The target is a bacterial toxin RNase RnlA/LsoA DBD domain-containing protein from the unclassified Microgenomates group.

Target sequence: MPGPITIKLDEQQPWFQYLTPDQKALVRQSFVLLNRERTNRQPAFTDYSFVIFPLAKAYEGFIKKFLFDLDIIGQAAYESDHFRIGKSLNPDLSPRYRDPDWVVDRLDRLCGTIKSQSYSQLLWQTWKACRNQLFHYFPHHQRSLSLKEAEDRLGQLIQTMEITLNCPAFTRVTSSDTIQP

Starting antibody Fv, numbered sequentially along each chain: VH: DVQLQESGPSLVKPSQTLSLTCSVTGDPELVPNLSWIRKFPGNRLEYMGYVDYDGNTYYNPSLKSRISITRDTSKNQYYLDLNSVTTEDTATYYCANRSLSYWGQGTLVTVSA VL: DIVLTQSPATLSVTPGNSVSLSCRASQSVDTELHWYQQKSHESPRLLIKYASWRLSGIPSRFSGSGSGTDFTLSINSVETEDFGMYFCQQSLEWPVTFGGGTKLEIK

Computed backbone of the complex, before any changes:
Amino acid sequence: MPGPITIKLDEQQPWFQYLTPDQKALVRQSFVLLNRERTNRQPAFTDYSFVIFPLAKAYEGFIKKFLFDLDIIGQAAYESDHFRIGKSLNPDLSPRYRDPDWVVDRLDRLCGTIKSQSYSQLLWQTWKACRNQLFHYFPHHQRSLSLKEAEDRLGQLIQTMEITLNCPAFTRVTSSDTIQP
Amino acid sequence: DVQLQESGPSLVKPSQTLSLTCSVTGDPELVPNLSWIRKFPGNRLEYMGYVDYDGNTYYNPSLKSRISITRDTSKNQYYLDLNSVTTEDTATYYCANRSLSYWGQGTLVTVSA
Amino acid sequence: DIVLTQSPATLSVTPGNSVSLSCRASQSVDTELHWYQQKSHESPRLLIKYASWRLSGIPSRFSGSGSGTDFTLSINSVETEDFGMYFCQQSLEWPVTFGGGTKLEIK
């Protein structure tokens, strides 16, 4: 197994090129924070989750944009303050609460699976690990992240975005029609 | 895979309404939002507008109240109406998905007296 | 509306040579710039998304670059099947707009 790899932002990668200008700015901010902490060892912080939050926010925007570009959600939902990842992609949401904004089945029908994991599961698990679970405070079980753990979460967010853009419904080339009577 | 096919008259007189149909066959889930695009003589392309999954419409301001895009989801058919046409509306008309990755074959409509 | 200006309007090339097609935006479109090919009597075909992302099934001789206002579509070693019209398109701001096109023709 290769050892830990220092993550570096490559703005030429398709996942970054896909992002909106605001989302790109958020990704850059996470890397500015990461690089400053790598090169400036004073003072040490107890928790480095602040490094993750801008990219996690961009990831939330990425999910909305991706769902919109696949036509899984409409313009109104895409622009709405009320569209929530915690509801829309939660595979454990009780069936009685599943309304048209619950998109798990539609997403998985269009994108299928990768290595026995559905795309909705991948997106959901990454969101939980990199955003949702970081907001909880447990009095007897703290969730503090080292700088290395924060870097690993940035890598996870990026890898998930890279994989997600390989969804077949998103990458398919439409054949040009050639008509030769 | 999905197929898009435009149909309608090839000749329309000025001041009339140009009416076209786009039929979607194959996998219609690949085109839940349907757009219309036209290519003028001289190869200029114009995105005319689209209708989304929820039935909302989004029109190019250049066409304002002249354009209407509607749909019949039970038939997987979409309709373009362009009112009060002039010879400047002579173009090849295409239907496509909103992100323009799936296109119909196009139909030439000539507006002539 | 964002105006996309493509140059040159016509590009004559001998098969086997390489070419570059330019698209310039009237204001920044960041990376929301896409490239289409349209051969005679065919519908447009999407080649490149987001400035540089070549779709699967598009030959590797096609590549895109640029961000902001200046974009380039490059074709390395042009083949006879590549002749036709090439359009850029931006998706950052409504309404979606296209460039005026570059005609690639045999020299």

All structures and binding effects described here are computed predictions rather than measurements.

## Mutant 1: VL 50, 52 and 55

The VL Y50E, S52T and L55M swaps seem, in prediction, to hurt binding badly. In the starting design, these CDR-L2 positions all face the target: VL Y50 rests against target Y18 and K65 and hydrogen-bonds to D69, VL S52 grazes Q17, and VL L55 touches V173. The mutant cannot be placed reliably. Replacing a ring with a negative charge beside target D69 is a plausible cause, but the swaps are not separated. The starting design remains the current lead.

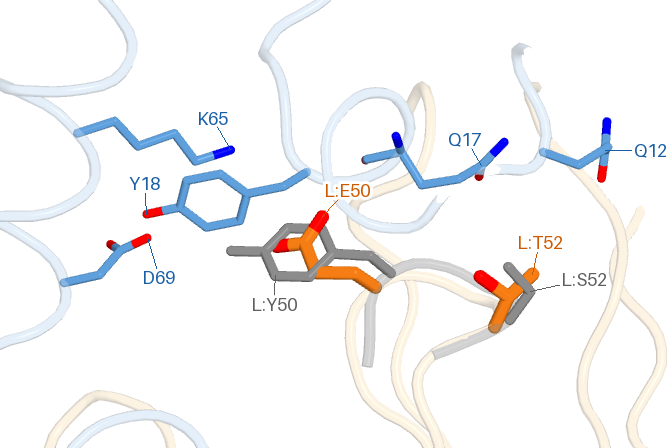
VL Y50E and S52T laid onto the earlier pose near target Q17, Y18, K65 and D69, with old side chains gray, new ones orange and target residues blue. Throughout, dashed lines are the polar contacts of just the one model drawn; a bond that most other predictions lack is treated as absent in the text.

## Mutant 2: VH 32 and 98

With VH P32Y and R98M in place, the binder is predicted to underperform the current lead. VH P32 sits against target D71, while VH R98, in CDR-H3, forms salt bridges with D69 and D71 and both touches F68 and hydrogen-bonds to its backbone. No dependable pose emerges. Methionine is long but uncharged, so it probably suits this acidic patch poorly, though the tyrosine may also contribute. Neither swap is kept.

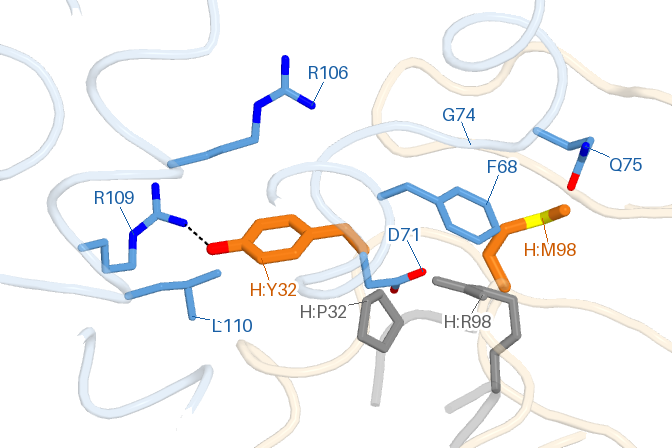
VH P32Y and R98M near target F68, D71 and R106.

## Mutant 3: VL 55

The VL L55P variant is expected to bind far less tightly than the current lead. The leucine lies against target V173, and with proline the model finds no convincing complex. Proline shortens the hydrophobic reach and constrains the backbone, so it may distort CDR-L2 as well as give up that contact. Leucine stays.

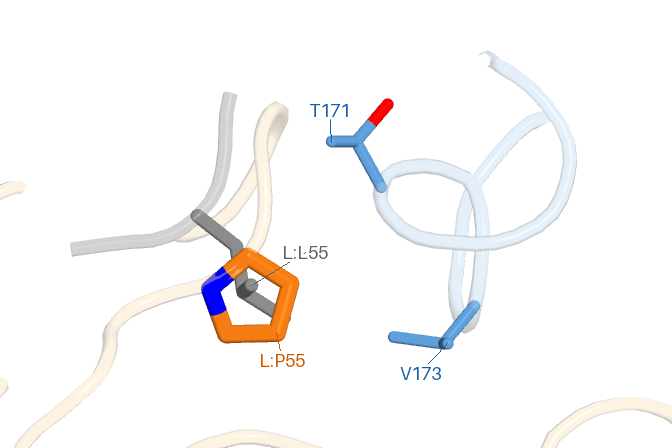
VL L55P beside target T171 and V173.

## Mutant 4: VH 98 and 101, VL 56

For predicted binding, combining VH R98Y, VH S101F and VL S56A is strongly detrimental. VH S101 has no stable target contact and VL S56 only brushes T171 and V173, so the most visible sacrifice is again the arginine's pairing with target D69 and D71. The pose is unresolved, and crowding by the new rings is another possibility. The lead is unchanged.

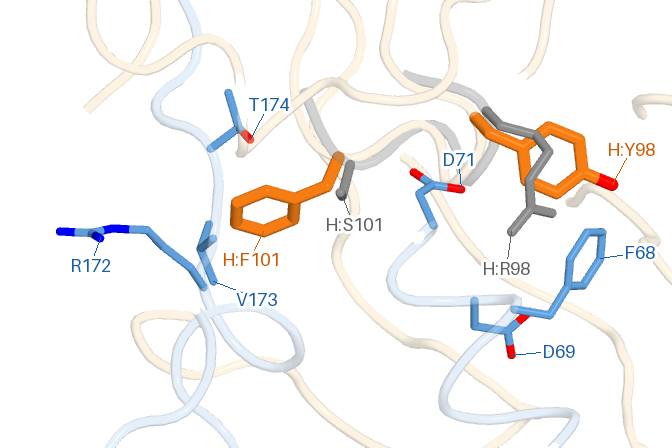
VH R98Y and S101F laid onto the earlier pose near target F68, D69, D71 and R172.

## Mutant 5: VH 50 and VL 49

Relative to the current lead, VH Y50W with VL K49L sharply lowers predicted affinity. VH Y50 hydrogen-bonds to target Q75, and the framework residue VL K49 to the backbone of target F170. Tryptophan lacks the hydroxyl and leucine has no side-chain donor, so either loss could matter, but there is no trustworthy pose to check. Both swaps are dropped.

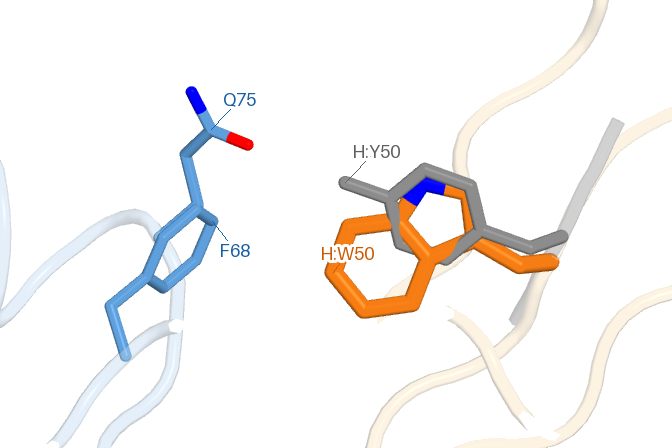
VH Y50W near target F68 and Q75.

## Mutant 6: VL 53

The VL W53M swap seems to help predicted binding greatly. Tryptophan covers target P14, L165, F170 and T171, whereas methionine settles against just P14 and F170. VL K49 now also leans on target F170, while VH R98 loses its salt bridge to D69. The contacts alone do not explain so large a gain; a flexible chain may fit this hydrophobic patch more comfortably than a rigid indole. This mutant becomes the current lead.

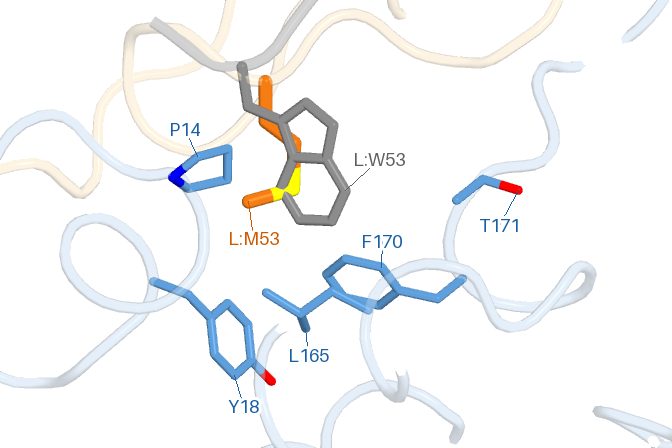
VL W53M among target P14, Y18, L165, F170 and T171.

## Mutant 7: VL 50

With VL Y50W, the modelled binder falls far below the current lead. Tryptophan still meets target Y18 and lies against D69 and F170, but the K65 contact and the D69 hydrogen bond disappear. VL K49 and M53 also lose packing against target F170 and P14 respectively, although VH L30 gains target L110. The site appears to need tyrosine's particular size and hydroxyl, so tyrosine stays.

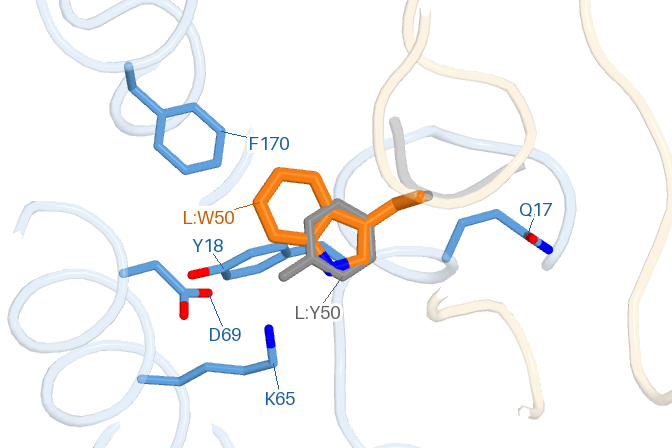
VL Y50W near target Y18, K65, D69 and F170.

## Mutant 8: VH 32 and VL 51

The variant carrying VH P32K and VL A51V should, by prediction, bind more tightly than the current lead. Lysine keeps proline's contact with target D71, despite approaching the like-charged R106. Valine turns a glancing touch on target Q17 into real packing. Elsewhere, VH R98 regains its D69 salt bridge, and VL S52 and S56 hydrogen-bond to target Q17 and T171 respectively. A snugger overall fit may explain the gain, with neither swap separately credited. Both enter the lead.

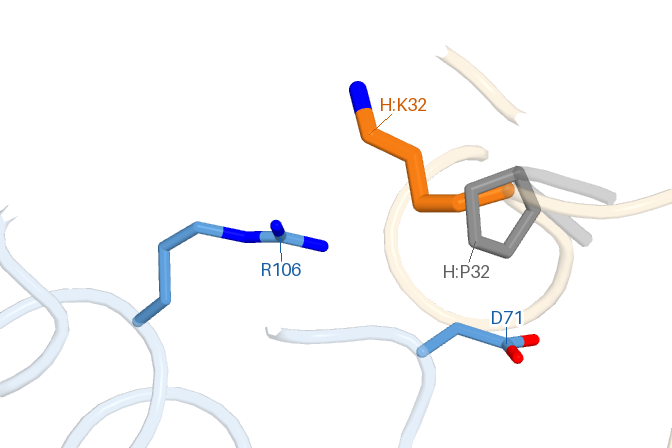
VH P32K near target D71 and R106.

## Mutant 9: VH 32, VL 50 and 51

Together, VH K32W, VL Y50D and VL V51L are highly detrimental to predicted binding. They replace the residues contacting target D71, the Y18/K65/D69 patch and Q17, and no reliable pose results. Aspartate, like glutamate earlier, could repel target D69 while forfeiting the ring's contacts, though the bulkier side chains may share the blame. None is kept.

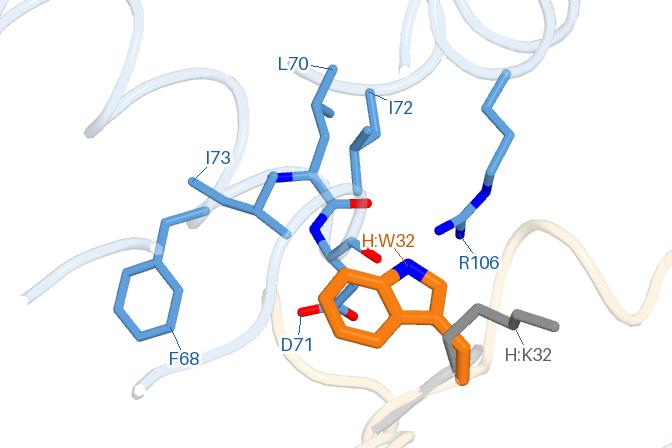
VH K32W laid onto the earlier pose near target L70, D71, I72 and R106.

## Mutant 10: VH 30 and 53, VL 52

Against the current lead, VH L30Y, VH Y53L and VL S52I raise predicted affinity. VH Y30 nestles against target L110 and A169, which leucine only skimmed. VH L53 retains target I73 and G74 but gives up tyrosine's I72 contact and its hydrogen bonds to the target backbone. VL I52 trades a hydrogen bond to target Q17 for packing against P14 and Q17.

VH N33 and D52 gain hydrogen bonds to the target backbone at I73 and Q75, while VH R98 loses its F68 hydrogen bond and D71 salt bridge. Better nonpolar coverage and the new bonds plausibly outweigh the losses. All three swaps carry forward.

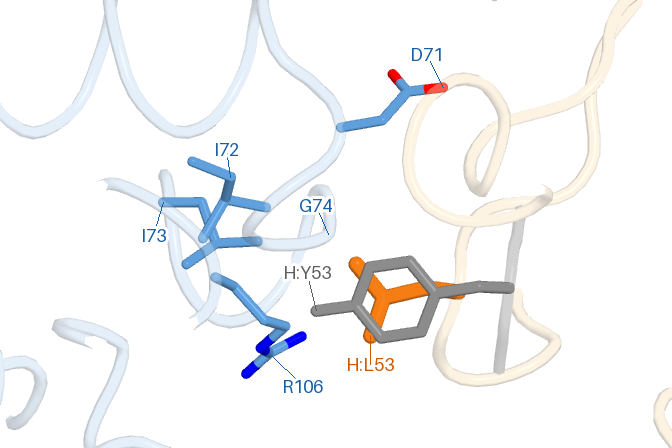
VH Y53L beside target I72, I73 and G74.

## Mutant 11: VH 29 and 58, VL 53

The VH E29D, VH Y58S and VL M53L swaps seem to do little to predicted binding. VH D29 forms a salt bridge with target R109, and VH S58 hydrogen-bonds to Q75, each replacing simple packing. VL L53 keeps target P14 but misses L165 and F170, which methionine reaches in the current lead. Polar gains may offset the lost hydrophobic contact. The lead stands.

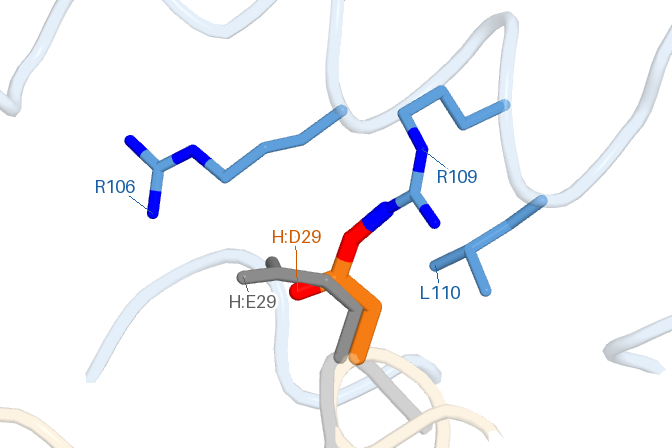
VH E29D near target R106, R109 and L110.

## Mutant 12: VH 30, 97 and 101

With VH Y30W, N97K and S101G, the binder is predicted to roughly match the current lead. Tryptophan covers target L110 and A169 as tyrosine does. Lysine turns a marginal contact with target D71 into a salt bridge, and VH E29 gains one with R109. Glycine abandons serine's faint contacts with target R172 to T174. Extra salt bridges need not bring a net gain, perhaps because charges must shed water to pair. The swaps are not adopted.

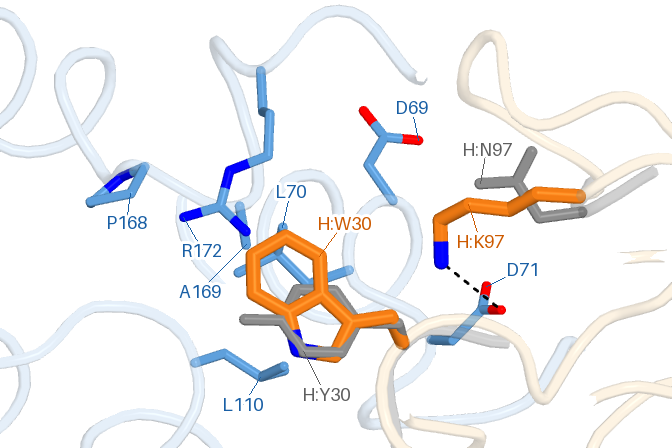
VH Y30W and N97K near target D71, L110 and A169.

## Mutant 13: VH 101, VL 30 and 52

The variant with VH S101I, VL D30W and VL I52Y is expected to bind much less tightly than the current lead. VH I101 reaches target R172. VL W30, in CDR-L1, touches target T20 and P21 but loses aspartate's salt bridge to K24, and VL Y52 keeps Q17 but loses P14. The pose shifts: VH R98 recovers bonds to target F68 and D71, while VH K32 and N33 lose their backbone hydrogen bonds to D71. Added bulk may be displacing the binder, and the lead stays.

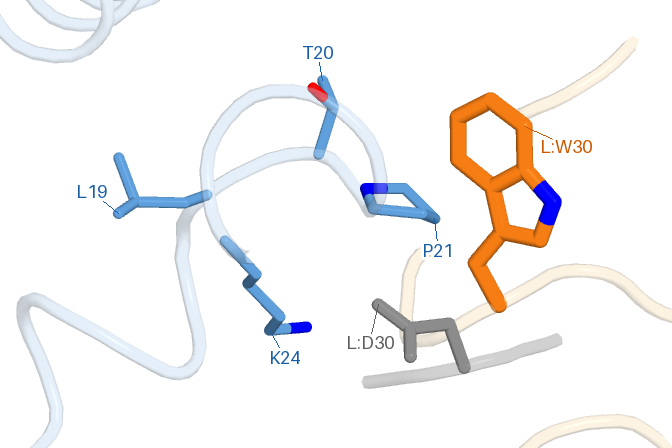
VL D30W near target T20, P21 and K24.

## Mutant 14: VL 31 and 49

For modelled binding, VL T31H with K49D is severely detrimental. Histidine still touches target Q17 and hydrogen-bonds to K24, but loses threonine's bond to the Q17 backbone. Aspartate leaves target F170 for a salt bridge with R172. VL M53 and R54 gain contacts with this target loop, while VH Y102 loses V173 and T174 and VL L55 loses T171. The charge reversal may pull the loop into a poorer arrangement, although it is not tested alone. Neither swap is kept.

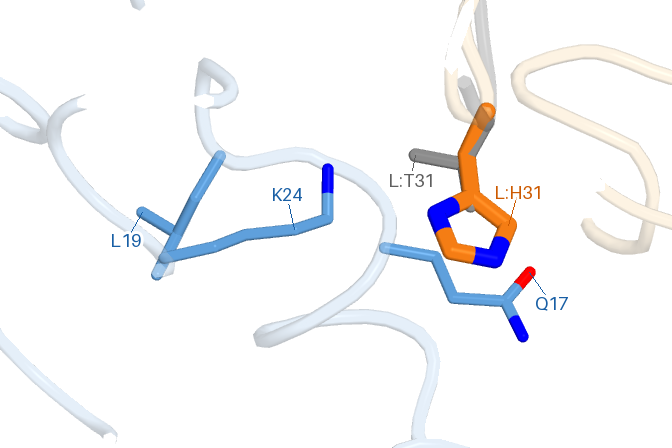
VL T31H beside target Q17, L19 and K24.

## Mutant 15: VH 29, 54 and 98

Compared with the current lead, VH E29Q, D54M and R98L lower predicted affinity. VH Q29 keeps target R109 and adds a hydrogen bond to R106. VH M54 has no lasting contact, where aspartate grazed target G74 and A76. VH L98 still touches target F68, but the D69 salt bridge goes, as does VH S99's hydrogen bond to the D69 backbone. Losing the positive charge is the likeliest cause, consistent with the other replacements of VH R98. The lead is retained.

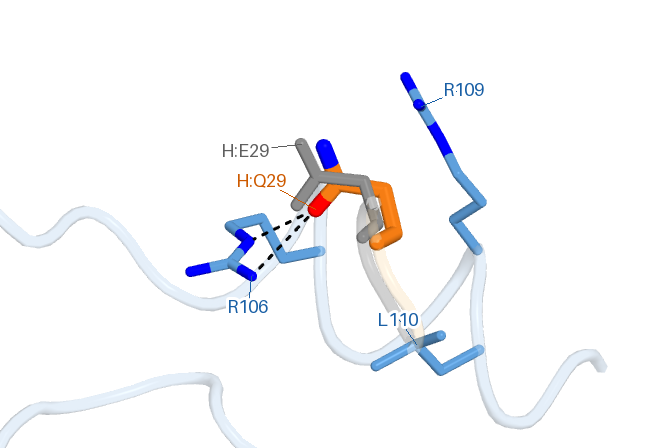
VH E29Q near target R106, R109 and L110.

## What the predictions favor

The best design is mutant 10, predicted to bind far better than the start. It carries VH L30Y, P32K and Y53L, and VL A51V, S52I and W53M.

Final sequence: VH: DVQLQESGPSLVKPSQTLSLTCSVTGDPEYVKNLSWIRKFPGNRLEYMGYVDLDGNTYYNPSLKSRISITRDTSKNQYYLDLNSVTTEDTATYYCANRSLSYWGQGTLVTVSA VL: DIVLTQSPATLSVTPGNSVSLSCRASQSVDTELHWYQQKSHESPRLLIKYVIMRLSGIPSRFSGSGSGTDFTLSINSVETEDFGMYFCQQSLEWPVTFGGGTKLEIK

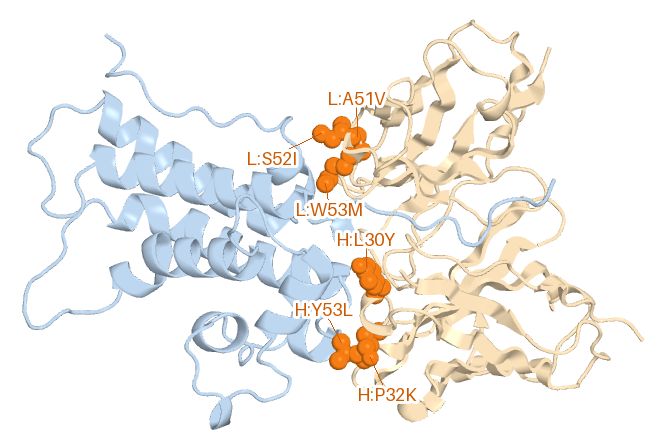
The whole final complex, with the target pale blue, the binder pale orange and side chains that differ from the start as orange spheres.

The predictions favor a binder that meets target D69 and D71 with arginine at VH 98, a hydroxyl-bearing tyrosine at VL 50, and hydrogen bonds from VH 32 and 33. Around target P14, Q17 and F170, they favor moderately sized nonpolar side chains: valine, isoleucine and methionine at VL 51 to 53. An aromatic at VH 30 suits target L110 and A169, and leucine at VL 55 suits V173. Lysine at VL 49 for the target F170 backbone and aspartate at VL 30 for target K24 look worth preserving.

The clearest things to avoid, each tested alone, are tryptophan at VL 50 or 53 and proline at VL 55. Acids at VL 49 or 50 and uncharged residues at VH 98 also fare poorly in the predictions, though only in combination with other swaps.